The target is Integrator complex subunit 15 (IntS15) from Drosophila melanogaster.

Target sequence: MSMSIDSNKLLLRKGDMKLDNYPTCAVEALTRLETLIASRNKQNMVMQIISEFIFLERTPKDGDVRKSQALPISQMNLFQEFQLIIALIEYFSRPGRDATRNAIFLSLFGSHLTPQRSKLLSRLISTAVSGSVAPLLSSAGTWMQQVGCKTPLSLEVAQNIVSDFISYSRKTPEQLKQLPMVGPHFAANFMVAVADLYLNEQRSPTLNPPPDALLDTITEWMMENPTLCQASQQPLVLPAGAIAMPFTTPLAGLLRWVVLAPLVSNRSAYSNLHLSLLRALQQLVSSGESTALPSQDLMQIVKSLQSYCARLAESKTDPQADAAYQKCMERFAQAVQIALSSNCITNQIQLLCLLESLPPHKLMKIVIEAHKK

Starting nanobody, numbered sequentially along the chain: EVQLVESGGGLVQAGGSLRLFCAASGFTFSSYAMAWLRQAPGKRREWVALISSGGSTDYADSVKDRFTISRDNAKNTVSLQMNSLKPEDTAIYFCAKDYWGYFRSLDYWGQGTQVTVSS

Predicted starting complex, target first:
Amino acid sequence: MSMSIDSNKLLLRKGDMKLDNYPTCAVEALTRLETLIASRNKQNMVMQIISEFIFLERTPKDGDVRKSQALPISQMNLFQEFQLIIALIEYFSRPGRDATRNAIFLSLFGSHLTPQRSKLLSRLISTAVSGSVAPLLSSAGTWMQQVGCKTPLSLEVAQNIVSDFISYSRKTPEQLKQLPMVGPHFAANFMVAVADLYLNEQRSPTLNPPPDALLDTITEWMMENPTLCQASQQPLVLPAGAIAMPFTTPLAGLLRWVVLAPLVSNRSAYSNLHLSLLRALQQLVSSGESTALPSQDLMQIVKSLQSYCARLAESKTDPQADAAYQKCMERFAQAVQIALSSNCITNQIQLLCLLESLPPHKLMKIVIEAHKK
Amino acid sequence: EVQLVESGGGLVQAGGSLRLFCAASGFTFSSYAMAWLRQAPGKRREWVALISSGGSTDYADSVKDRFTISRDNAKNTVSLQMNSLKPEDTAIYFCAKDYWGYFRSLDYWGQGTQVTVSS
């Protein structure tokens, strides 16, 4: 490890790196980081190299002080941003040490990014999906699990994928359809994030359904890849001192879609997705790993149904006569019955008590009585 | 709607030259950066050359000093002068608008033009 000391020393010296040689200085910096990333006492140096030579940032000066935060200021022009994305695609496409690549990815794109870095991250990931760049998508999956799939940054990445491949695409791209095969860990974590964006009263007071093409794509993924939801729960090799985010799966969020969909949509794709989710719940016990359906997530579904029933009461409509409510409850009861039989729910006593607060439904009542003391 | 039409491709001997053209319509051409990309058989699409709205240029290392990108805002065209061609330059060449949108989407607006360099 001593054979590159003079090269490493030169990379650390500001005068020895030529910014007019972009992206060459960024590529050289990435190589240098491979030797530094394992050392805890070199984190300030790692951050300086990333900021100065990869993202071309400077420290705010007295004349620039408008914000109390000392956020770095990007000096990249549009060509340099384009060149950086190409260089990162090439770097992360190389075969080799997954742990080192993951550590570098997390150092570049941690949980607190400047607006410019977060924009570049979204562009990088969309480019990797477009190019079916499996090694980069593996690092992106690890990144999304580590920073958390429902954090604002992960939701922004998910929104950008929907925009790039569903909203603005002239046709449904094959690269998106093949994502579970190319990058299953990233595809599963993307499903956790995108499930949170739609049919979710915590995100919008109206229950906004997913775009039709997105729903169709997710439904096909689930039908064709029965173990895909398990791919979101991967062991991580973390940097020293890092704390892993709790494992999660897309099951709870997608269940919310299929249970609440009758309130806003008649699309038959929700029936196919519901069947795929019931099958996935039945298979989950065999995995033996983490709990797939936290009761907290299921209680969000109950709260949405309570809100809908409150609106029915205002219009003097009996929930037992409301076809949409009855279909929501049928789907919910089927999933809860299987999840309880498969032991996939945390805090199930709390959930059962909350389910009793909803207007009666025949199947749900049977399920509750079968599992109460 | 945005339309980009590439032309000028063909068969050329190694060491020869070729000039590609891209005719653009459906947007305010002078306000956007433009790029040339290429895709060889069995390989990923790669960037070749970039030109900003203000005329600043940049090139992939593999074509630097051999290729020259230019634009004519009056005619809404982008050109790529390719000199000292090598067999490795054989590819379908594509014109691209707004290269940030290009990175976020696989959709190219043009059909491409074939360049074949024989040894």

All structures and binding effects described here are predicted by computation, and none is measured.

## Mutant 1

W100L and L106Q alter CDR3 of the starting nanobody, which cannot be placed reliably on the target and so has no defined contacts. If we introduce both, the prediction is equally poor binding. The placement remains uncertain, and the starting design stays as the baseline, the best design so far.

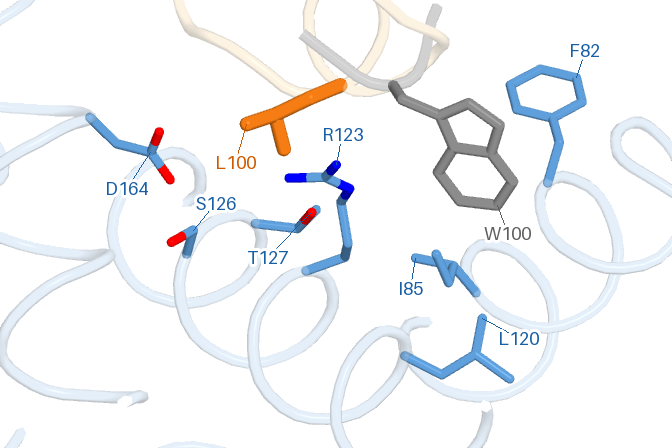
W100L near target F82, I85, R123 and D164, with the old side chain in gray, the new one in orange and target residues in blue. Here and below, any dashes link polar atoms that lie close in one sampled model; the text follows the consensus of the predictions, so the two can differ.

## Mutant 2

D58Y in CDR2 and G101D in CDR3 likewise replace residues with no defined contacts. In this variant, the binder's predicted hold on the target is far stronger. A clear binding mode emerges, with Y58 resting against target N77 and F79 and D101 grazing target Y168. An aromatic ring plausibly suits that phenylalanine better than a carboxylate does, although the two mutations are not separated here. Both are carried forward.

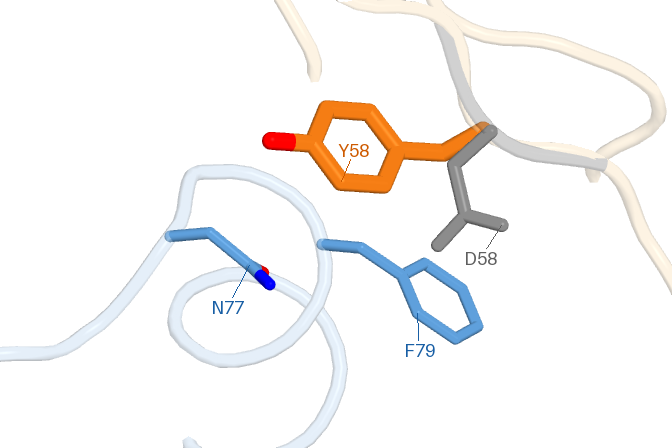
D58Y beside target N77 and F79, with the old binder superimposed on the new pose.

## Mutant 3

This mutant combines S31D, S53E, W100M and S105A. S31 (CDR1) and S53 (CDR2) have no persistent contacts. In CDR3, W100 lies against target R123, S126 and D164 and hydrogen-bonds to T127 and the R123 backbone, while the binder's S105 backbone bonds to target S130. Carrying these mutations, the binder forms a modelled interaction stronger than that of the baseline, and all four are kept.

M100 touches only target R123, A105 grazes target Q175, and D31 and E53 remain unengaged. Binder Y99 gains a hydrogen bond to target R123, while E1 loses its salt bridge to target R170 and F103 its backbone bond to target S130. Flexible methionine may help the loop settle, but no mutation can be credited alone.

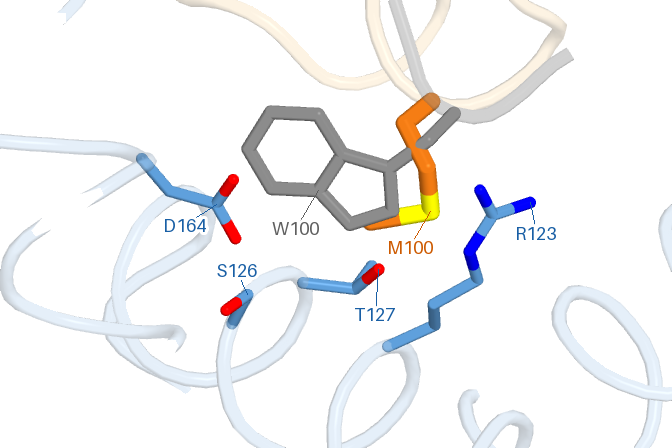
W100M with target R123, S126, T127 and D164.

## Mutant 4

D61K, A105F and Y108S replace a framework aspartate with no steady contact, the alanine grazing target Q175, and a CDR3 tyrosine whose backbone hydrogen-bonds to target R170. The computed outcome is a probable destabilization of the complex, so the baseline stands. F105 meets target S130 and Q175, but K61 and S108 make no lasting contact, and binder R104 loses its hydrogen bond to the target D164 backbone. The added packing apparently brings no net benefit.

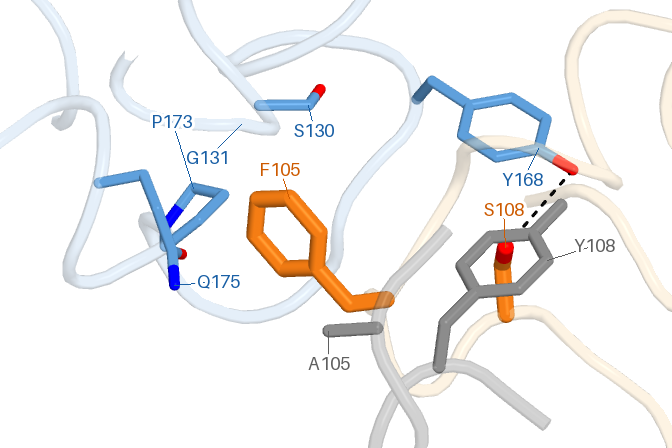
Y108S and A105F near target S130, Y168, P173 and Q175, with the old binder superimposed on the new pose.

## Mutant 5

M100R, R104S and A105K change CDR3 residues that touch target R123, the D164 backbone and Q175, respectively. Together they appear to impair predicted binding severely, and they are discarded. The binder no longer has a reliable placement. An arginine beside target R123 could cause charge repulsion, and serine may be too short to reach target D164, but neither effect is isolated.

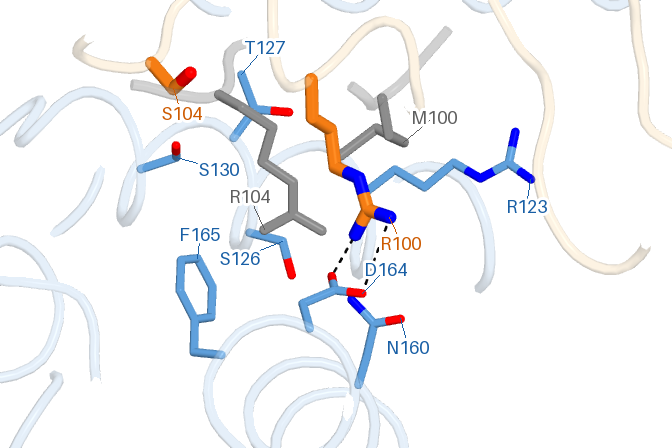
M100R and R104S with target R123, T127, S130 and D164.

## Mutant 6

D61K, A105W and Y108S again replace the unengaged D61, A105 beside target Q175, and Y108 with its backbone bond to target R170. If we introduce this set, we see slightly tighter predicted binding, and it becomes the baseline. None of the new residues contacts the target steadily. Binder D101 gains a hydrogen bond to target Y168, and R104 loses its bond to the target D164 backbone. Only position 105 differs from mutant 4, so tryptophan seems preferable to phenylalanine, for reasons its direct contacts do not reveal.

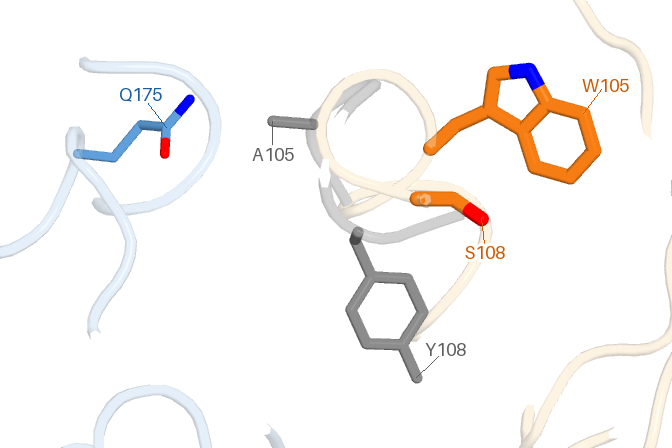
Y108S and A105W with target Q175.

## Mutant 7

W105L shrinks a side chain that has no persistent target contact. In this variant, the binder's modelled hold is weaker, and W105 is retained. L105 lies against target P173 and Q175, binder S108 meets target Y168 and S169, and binder W109 hydrogen-bonds to Y168. However, binder V2 and D101 release that tyrosine, and L50 leaves target L78. The new contacts may come at the expense of better ones elsewhere.

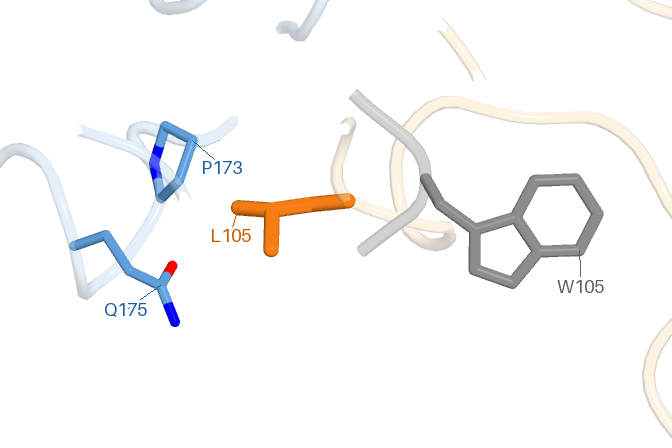
W105L near target P173 and Q175, with the old binder overlaid on the new pose.

## Mutant 8

S56Y in CDR2 accompanies Y102H and W105K in CDR3. Of the old residues, only Y102 has a steady partner, target F82. Carrying these mutations, the binder forms a predicted interaction far weaker than that of the baseline, and none is kept. H102 still meets target F82, K105 reaches target Q175, and Y56 stays free. The binder's V2 backbone gains hydrogen bonds to target S167 and S169, while A33 loses target L78. The smaller, more polar histidine may cover F82 less well, though the other mutations could contribute.

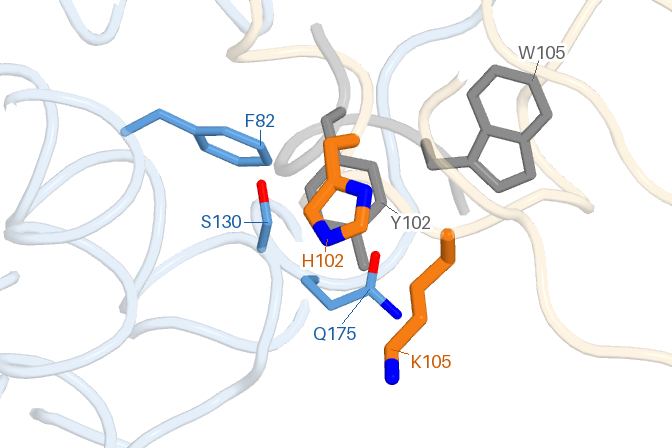
W105K and Y102H near target F82, S130 and Q175, with the old binder overlaid on the new pose.

## Mutant 9

D31S and W105Y change two residues without lasting target contacts. The computed outcome is a complex of about the same stability, so the baseline stays. Neither new residue engages, but the binder shifts. Its E1, F27 and T28 contact target Y168 in place of V2, while A33 leaves target L78 and D98 loses a salt bridge to target R123. These gains and losses may roughly cancel.

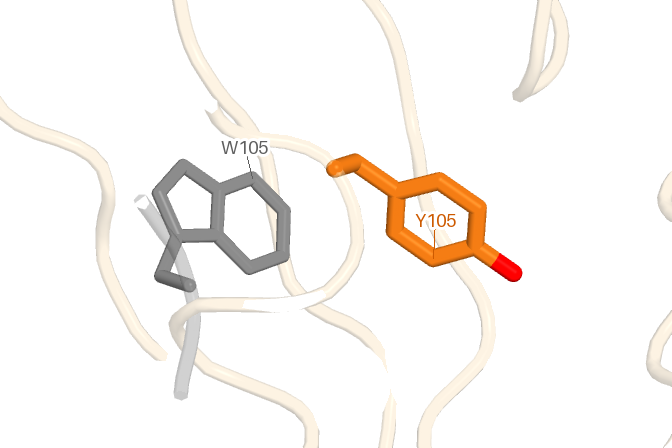
W105Y, with the old binder superimposed on the new pose and no target residue close enough to draw.

## Mutant 10

Y99F, W105K and S108Y all lie in CDR3. Y99 nestles among target L78, E81, F82, I85 and R123 and hydrogen-bonds to E81 and R123, whereas binder W105 and S108 have no steady partners. The combination appears to impair modelled binding greatly and is dropped.

F99 still touches target F82, I85 and R123 but makes no hydrogen bonds. K105 is unengaged, and Y108 grazes target Q175. Binder A33, D101 and F103 lose target L78, Y168 and I85, respectively. The missing hydroxyl is a plausible cause, since tyrosine can serve both hydrophobic and charged neighbors.

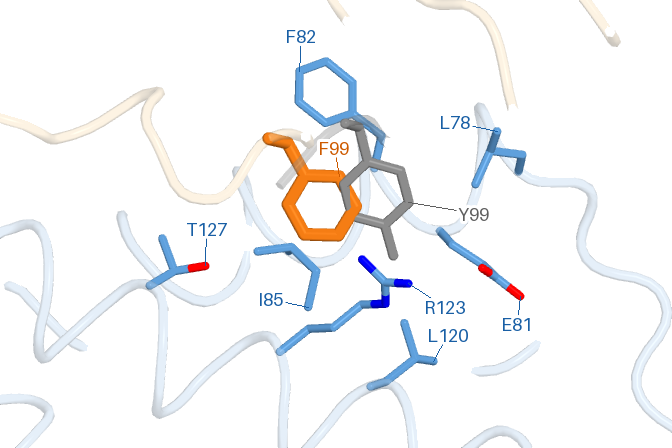
Y99F among target L78, E81, F82, I85 and R123.

## Mutant 11

D31S and Y32N in CDR1 and S56H in CDR2 replace residues that do not touch the target consistently. If we introduce all three, tighter binding is predicted, and they enter the baseline. The new residues also lack steady partners, so the contacts do not explain the gain.

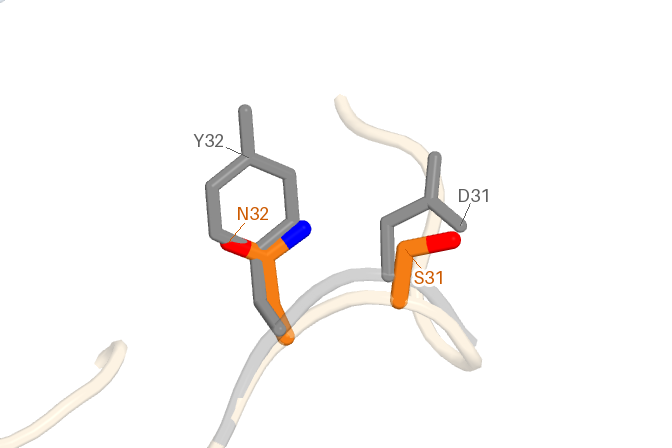
D31S and Y32N, with no target residue near enough to be shown.

## Mutant 12

L106Y and S108Y alter CDR3 where L106 rests on target Y168 and S108 now brushes target S169. In this variant, the binder's computed hold is weaker, and the baseline is unchanged. Y106 has no stable contact, while Y108 packs against and hydrogen-bonds to target Y168, which binder K97 also reaches. Binder V2 loses its backbone bond to Y168, R104 loses its packing there, and L50 leaves target F79. The pair probably disrupts a better arrangement around target Y168.

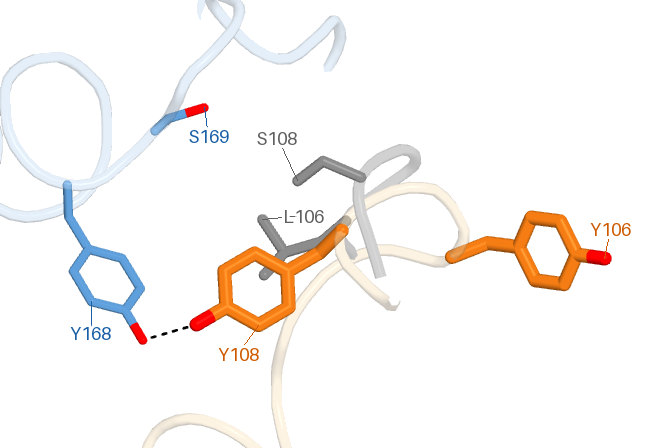
S108Y and L106Y with target Y168 and S169.

## Mutant 13

Y58V removes the CDR2 ring that lies against target N77 and F79. Carrying it, the binder forms a predicted interaction far weaker than that of the baseline, so Y58 stays. V58 reaches only target F79. Binder S52 gains target L78 and L106 gains target S130 and Q175, but E1 leaves target R170, L50 leaves F79, and V2 loses its backbone bond to target Y168. Since both aspartate and valine fare poorly here, the site likely needs a broad ring spanning target N77 and F79.

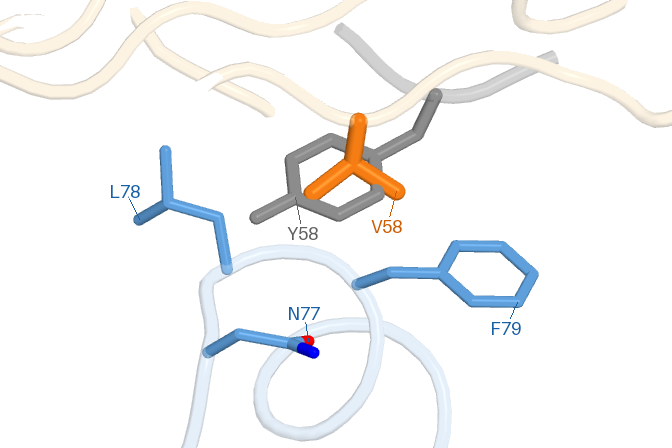
Y58V with target N77, L78 and F79.

## Mutant 14

W105K and S108Y replace a tryptophan that, in this baseline, lies against target Q175 and a serine that brushes target S169. The predicted outcome is a slight destabilization of the complex, and neither is adopted. K105 keeps the contact with target Q175, and Y108 meets target Y168 and P173, without net benefit. This mild result points to Y99F as the main liability in mutant 10, although the baselines differ.

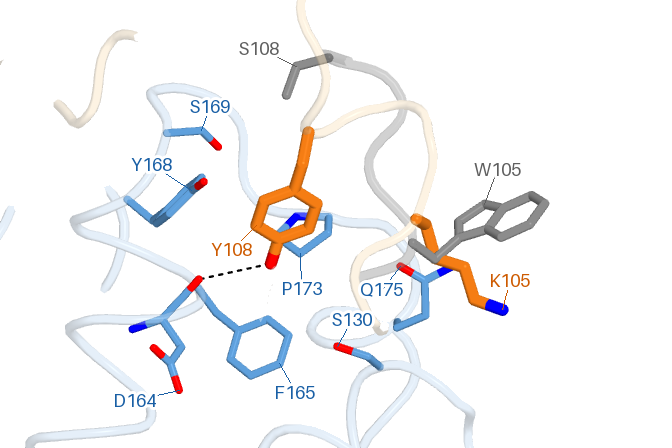
S108Y and W105K near target Y168, S169, P173 and Q175.

## Mutant 15

W105K alone replaces the indole next to target Q175. It appears to impair predicted binding slightly and is not kept. K105 still touches Q175, and binder S52 gains target L78, but V2 loses its backbone bond to target Y168. Tryptophan may help indirectly, by shaping the loop. The similar result for mutant 14 suggests that S108Y matters little there, and that the large losses in mutants 5 and 8 owe more to their other mutations.

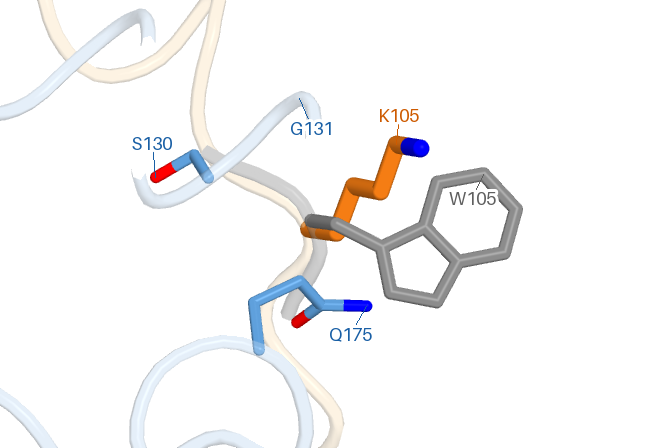
W105K with target S130, G131 and Q175.

## Final design

The best design is mutant 11, which has a confidently modelled interface and is predicted to bind far better than the start. Its net mutations are Y32N, S53E, S56H, D58Y, D61K, W100M, G101D, S105W and Y108S.

Final sequence: EVQLVESGGGLVQAGGSLRLFCAASGFTFSSNAMAWLRQAPGKRREWVALISEGGHTYYAKSVKDRFTISRDNAKNTVSLQMNSLKPEDTAIYFCAKDYMDYFRWLDSWGQGTQVTVSS

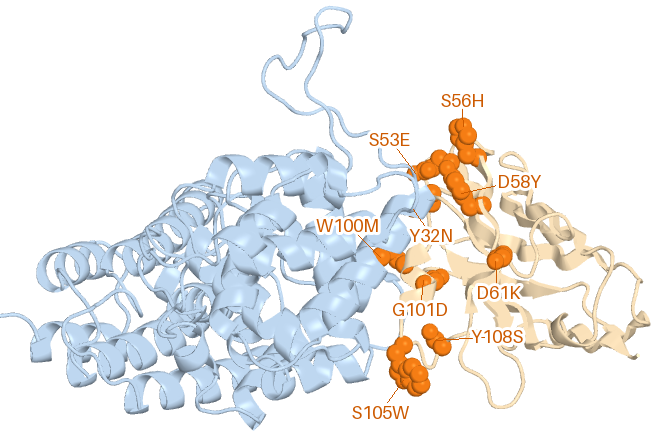
The final complex, with the target in pale blue, the binder in pale orange and side chains that differ from the start as orange spheres.

## What the predictions favor

The predictions favor aromatic and aliphatic coverage of the target's hydrophobic patch at L78, F79, F82, I85 and I86, supplied by binder A33, W47, L50, Y58, Y99, Y102 and F103. The clearest preference is for tyrosine at position 58. Tyrosine also seems important at 99, where its hydroxyl can bond to target E81 and R123.

Beside this patch, the model pairs opposite charges: binder D98 with target R123, which binder M100 also touches, and binder R104 with target D164. Target Y168 is held by packing from binder V2, R104 and L106 and by hydrogen bonds from D101 and the V2 backbone. At binder position 105, tryptophan is favored over leucine, slightly over lysine and probably over phenylalanine, while tyrosine may be tolerated.

The predictions argue against a small side chain at 58. On the evidence of combined mutants only, they also disfavor Y99F, M100R with R104S, S56Y with Y102H, and L106Y with S108Y. Extra contacts at a mutated site are a poor guide on their own, as they often accompany losses elsewhere in the modelled interface.